# Tuning a helical minibinder against a bacterial GatB/YqeY domain

The target was a bacterial GatB/YqeY domain-containing protein. The site was largely helical, with a few hydrophobic side chains set among many charged ones and a short loop at one end. All structures and binding changes described here came from computational prediction, and none was observed experimentally.

Target sequence: MSLQQQLDDDLKTAMKAGEKARVGVLRMLRAEMTNARIERGHALDEAEILDVLTRYARKRRDAAAEYEKGGRQDLVDKELAEADIVQGYLPQALGEGELLELVEAVVRDLGAGGMQDMGRVMKETLQRAAGRADGAAVSALVKRRLAG

Starting binder, 81 residues: DSQLEEIRLLKDIIRKMKKKYPKKKALRENRAKLKKYMKELNDFQERMRREGAEAVADELSKVLMEVLLFLEDVLDKILAE

A model of the two together, with the target as the first chain:
């Protein structure tokens, strides 16, 4: 079942179940995908759908950060809950073990031996991770590996 | 009251599109307005639901869904050609 079909089916299910927040999120994702189809002039492939979802989730988190500055915790909670709904459709980040293996491979491939190599190792690790790794987590692992 | 004006504007855009089948260029030119009004109506619907105005929120949800399904139908026909 395609991601498009799953999103469509989940909207129907949420409507039948009376899950109003979930309906709202899924309806807006469908609207964003329709807008993207208009812009591109063709049906969206899976990667394009994931891009729409990623951007939508980021907008929710950015809005939560702004509401936090204004002391509106009720709106913070709502925006983060909506981001979580969208996150459930996105691919998982690399696990810690997978990331450690990647760092070790990069260190080996580059012949890195110390902290002077930190920048090179960071750059290559993040490139190979292809957006599935947090820079802070990579930094911590690389520092640990090279200092040791 | 400004929310009622936004609903009227969205319905007017849809009515015009139903009378004059849009080409890809015309649809793209209205894209930003449609996106803006749909987002504003969804935010309004969510606010009404949060404030306990469930009947208003339900009606806004129906309008949003009707508009979305119409746009998908139009787009499917344009892209099939």

The starting binder met the target through helices 2 and 3. Helix 2 reached target M28, N35, I38 and K78, while helix 3 ran past the target arginines R27, R30 and R37. Each design was built on the best so far, the incumbent, and compared with it.

## 1. K35R and D58M

The K35R/D58M variant showed reduced predicted binding. In the incumbent, K35 of helix 2 formed a salt bridge with target E32, near the like charge of target K59, and D58 of helix 3 paired with target K20. Methionine could not keep that pair, and arginine may have fitted less well, but the variant had no reliable pose from which to apportion blame. Both mutations were dropped.

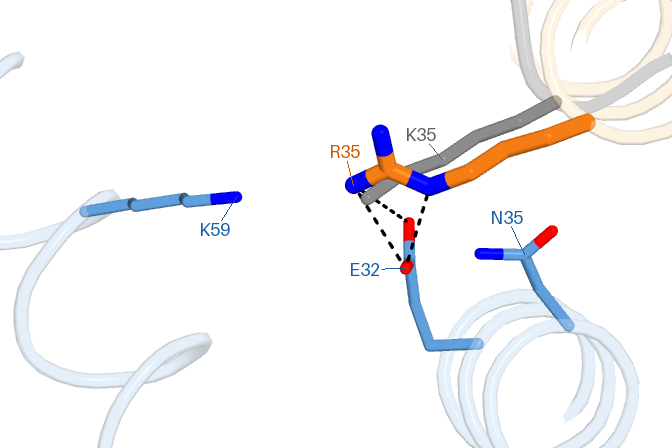
K35R with target E32, N35 and K59, showing the old side chain in gray, the new one in orange and target residues in blue. Only one of the repeated predictions is pictured each time, with dashes for its possible hydrogen bonds; a bond that most other predictions lack is treated as absent in the text.

## 2. R31E

When introduced into this binder, R31E severely impaired predicted binding. R31, on helix 2, had hydrogen-bonded to target N35, lain against I38 and formed a salt bridge with E39. No credible complex emerged, plausibly because glutamate turned that attraction into repulsion. The arginine stayed.

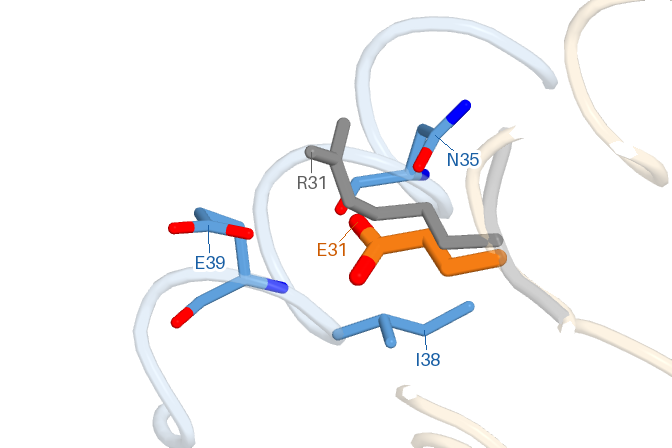
R31E laid onto the earlier pose, with target N35, I38 and E39.

## 3. L64R

With L64R, the modelled association seemed to deteriorate sharply. L64, on helix 3, had rested against target R27, whose hydrocarbon stem offered a natural partner for leucine. A second arginine presumably brought like charges together, and the binder's placement became uncertain. The leucine stayed.

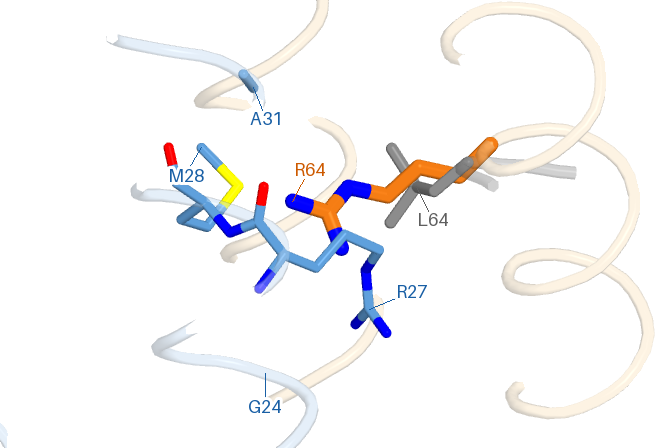
L64R superimposed on the earlier pose, with target G24, R27, M28 and A31.

## 4. L75Y

The L75Y variant showed weaker predicted binding. Leucine at this helix 3 position touched both R37 and I38 of the target, whereas tyrosine reached only I38. Binder S61 gained a hydrogen bond to target R27, but binder E46 lost its salt bridge to target K78 and binder L79 left target H42. The ring was probably too bulky here, and it was discarded.

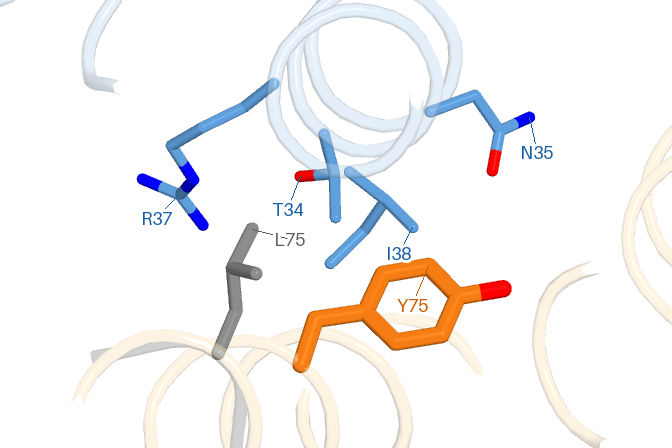
L75Y with target T34, N35, R37 and I38.

## 5. R28F and D58V

Introduced together, R28F and D58V had little effect on predicted binding. On helix 2, phenylalanine gave up the arginine's hydrogen bond to the backbone of target I38 but lay against both I38 and E39. V58 lost the salt bridge to target K20. Either those polar contacts were dispensable or the new packing made up for them. The incumbent stood.

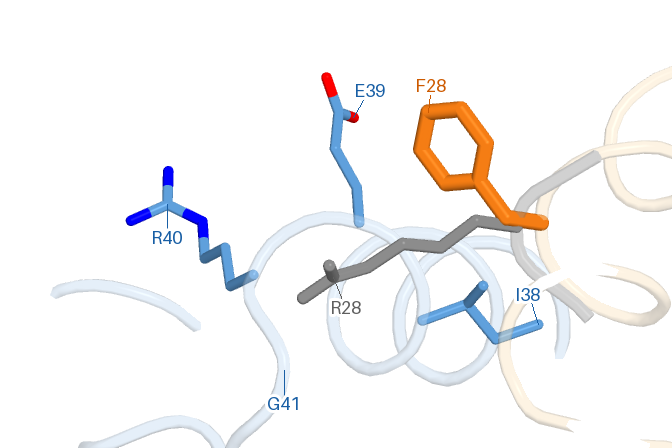
R28F with target I38, E39, R40 and G41.

## 6. E46M and E54K

With E46M and E54K, the computed association seemed to deteriorate badly. E46 of helix 2 had paired with target K78, and E54 of helix 3 had grazed target K20. Removing one ion pair while placing a lysine near another lysine could explain the damage, though no dependable pose was available to check. Neither mutation was kept.

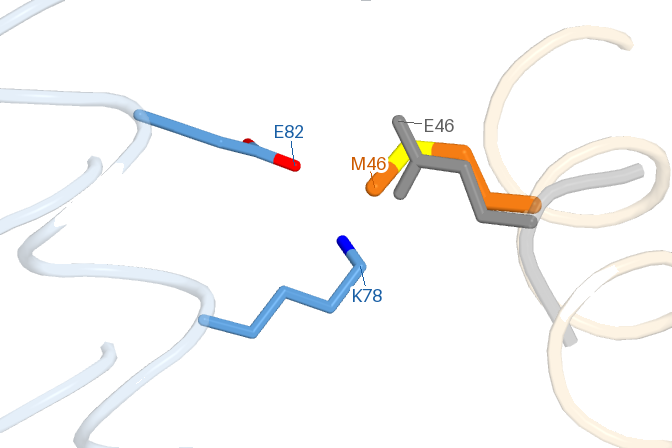
E46M overlaid on the earlier pose, with target K78 and E82.

## 7. D12K and M17L

The D12K/M17L variant showed improved predicted binding. Neither helix 1 position held a steady contact with the target before or after, so the effect was presumably indirect. The pose shifted: binder R31 traded its salt bridge with target E39 for a hydrogen bond to the I38 backbone, binder K35 took over E39, and binder L34 replaced L27 against target I38. The contacts did not reveal which mutation was responsible. Both entered the new incumbent.

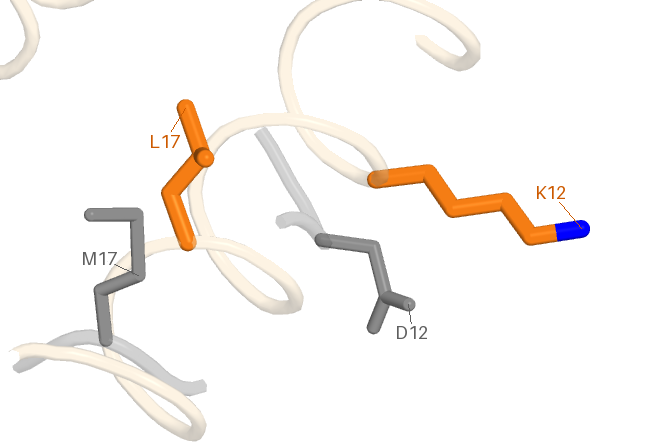
D12K and M17L, with the old binder laid onto the new pose and no target residue near enough to draw.

## 8. G52M and L64Y

When added to this binder, G52M and L64Y greatly impaired predicted binding, leaving no well-defined complex. G52 sat in a loop at the fringe of target K78, where methionine may have strained the turn. Tyrosine may have crowded target R27, against which L64 had rested. That would agree with L64R in suggesting a preference for leucine, although this design could not separate the two mutations. Both were dropped.

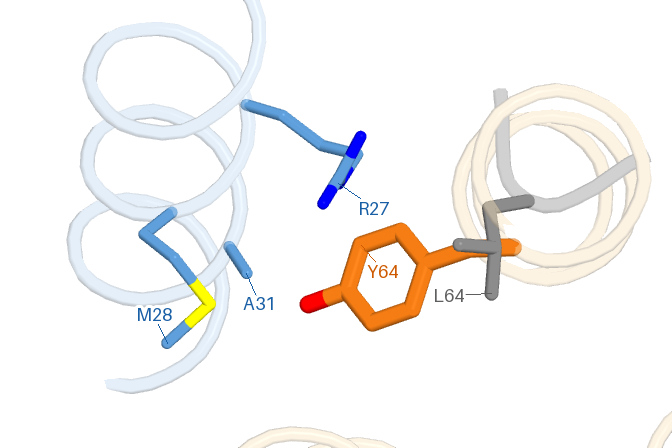
L64Y with target R27, M28 and A31.

## 9. K35L

With K35L, the modelled association seemed to hold. The lysine had touched target I38 and paired with E39, while leucine settled against target A31, E32 and N35 in a shifted pose. Binder R31 returned to target N35 and E39. New packing apparently offset the lost ion pair, but without a clear gain the incumbent stayed.

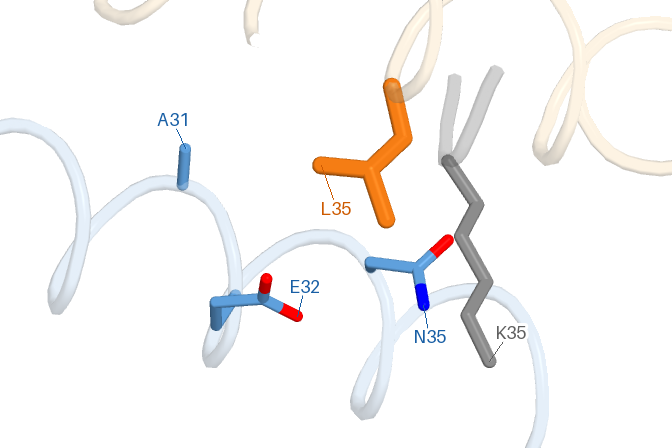
K35L with target A31, E32 and N35, the old binder laid onto the new pose.

## 10. A57S

The A57S variant showed stronger predicted binding. Alanine at this helix 3 position had no steady partner, and serine only brushed target K20, while the neighboring binder D58 lost its salt bridge to that lysine. A hydroxyl might suit this polar edge, but the contacts did not explain the gain. A57S was carried forward.

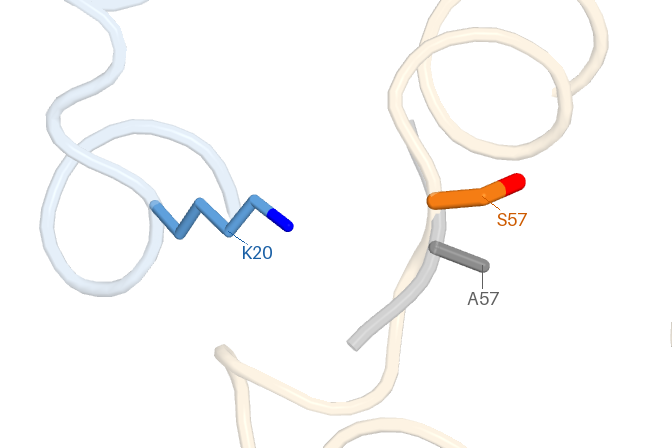
A57S beside target K20.

## 11. S61E and L79Q

Introduced on helix 3, S61E and L79Q left predicted binding about the same. E61 replaced serine's hydrogen bond to target R27 with a salt bridge and also touched target V23. Q79 kept the leucine's contact with target H42, lost G41, and hydrogen-bonded to the side chain and backbone of R37. The extra polar contacts may only have repaid the cost of shedding water. The incumbent was retained.

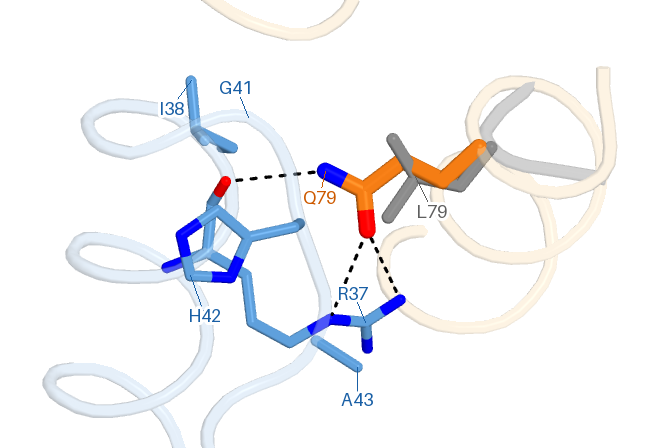
L79Q with target R37, I38, G41, H42 and A43.

## 12. L68M and E72R

With L68M and E72R, the predicted association seemed to deteriorate markedly. In the middle of helix 3, methionine preserved the leucine's packing on target R30 and A31. E72, however, had formed a salt bridge with target R30 and a hydrogen bond with T34. Arginine lost both and, despite reaching target D8, sat close to the positive R30 and R37. The charge reversal was the likelier cause, though it was not tested alone. Neither mutation survived.

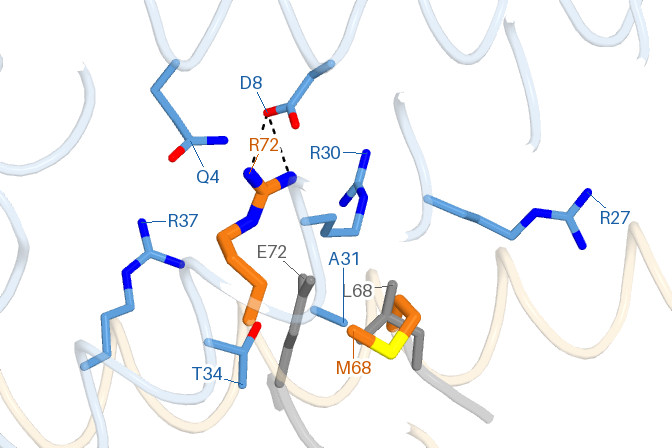
E72R and L68M with target residues including D8, R30, A31, T34 and R37.

## 13. N42L and E54K

The N42L/E54K variant showed reduced predicted binding. On helix 2, leucine turned the asparagine's glancing contacts into packing on target A31, E32 and N35. K54 lost touch with target K20, as did binder A53, although binder D58 regained its salt bridge there. E54K had now appeared in two weaker designs, which made it suspect without isolating it. Both mutations were set aside.

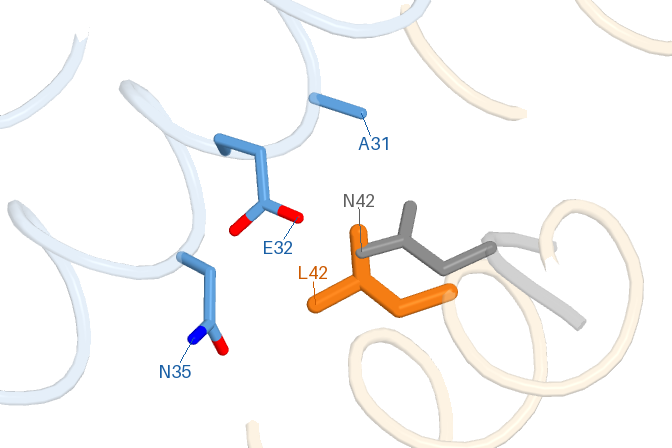
N42L with target A31, E32 and N35.

## 14. R50N and L75V

When introduced into this binder, R50N and L75V improved predicted binding. R50 of helix 2 had skimmed target K78, and asparagine removed that positive charge without making a contact of its own. Valine kept the leucine's contacts with target R37 and I38 and added T34, consistent with the preference for a compact residue suggested by L75Y.

The pose also shifted, bringing helix 1 onto the target. Binder S2 hydrogen-bonded to target K78, and binder E5 lay against target M28 and paired with R60. Meanwhile, L34, K35 and M38 of helix 2 lost contacts. Neither mutation could be credited alone, and the pair became the incumbent.

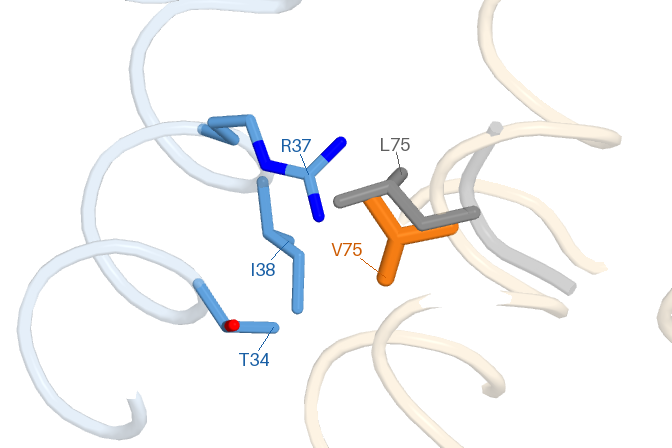
L75V with target T34, R37 and I38.

## 15. L69Y

With L69Y, the computed association seemed to hold. This helix 3 leucine had only grazed target R30. Tyrosine also brushed target M15, while binder V75 lost touch with target T34. The position was probably too peripheral for a ring to add much, and the leucine stayed.

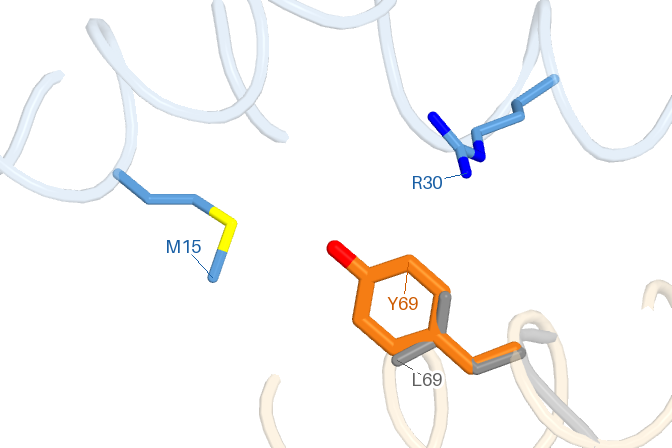
L69Y with target M15 and R30.

## 16. E5L and L68A

The E5L/L68A variant showed greatly reduced predicted binding. E5 had contacted target M28 and R60, and L68 had covered target R27, R30 and A31. Neither replacement held a steady contact. The pose shifted, with binder S2 and E6 losing their partners and helix 2 regaining some of its own. Losing an ion pair and a central hydrophobic side chain together probably undid the arrangement. Both mutations were rejected.

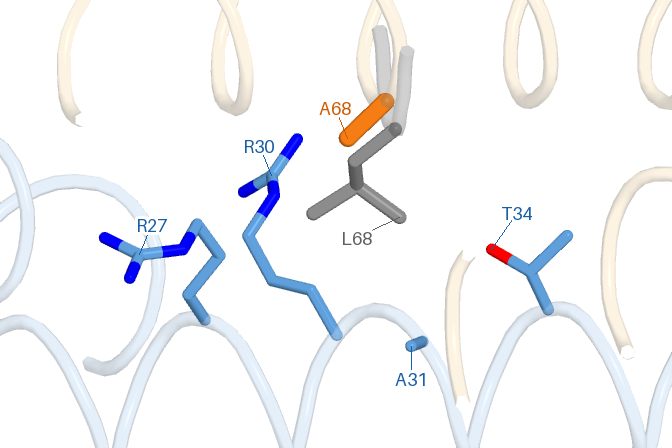
L68A with target R27, R30, A31 and T34.

## The final design

Design 14 was the best overall, carrying D12K, M17L, R50N, A57S and L75V. Its predicted binding was far better than that of the start, with a confidently modelled interface now formed by helices 1 and 3.

Final sequence: DSQLEEIRLLKKIIRKLKKKYPKKKALRENRAKLKKYMKELNDFQERMRNEGAEAVSDELSKVLMEVLLFLEDVVDKILAE

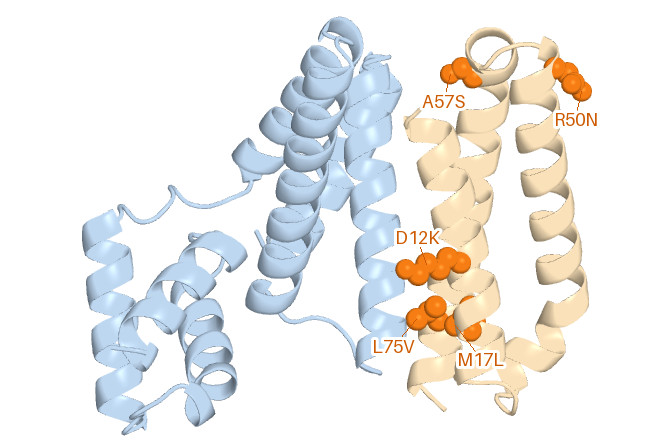
The final complex, with the target in pale blue, the binder in pale orange and side chains that differ from the start as orange spheres.

## What the predictions favored

The predictions favored aliphatic side chains along the target helix from R27 to I38. Binder L64, M65 and L68 packed around the stem of target R27, with M65 also reaching L11 and M15, and the compact V75 fitted against target T34, R37 and I38. Alongside them, binder L9, I13 and L17 covered the stretch from target M28 to I38.

Complementary charges bordered this strip. Binder E5, E6, D58, E72 and D76 paired with target R60, R27, K20, R30 and R37, respectively. Binder K16 paired with target E39, while binder K20 and Y21 hydrogen-bonded to the backbone at target I38. Most of the helix 1 contacts went untested by mutation.

The models disfavored arginine at binder position 64, tyrosine at 75 and, in the starting pose, glutamate at 31. Paired mutations also argued against a ring at 64, a positive charge at 54 or 72, and stripping the contacts at 5 and 68. Extra bulk at 69 and extra polar contacts at 61 and 79 brought no predicted gain.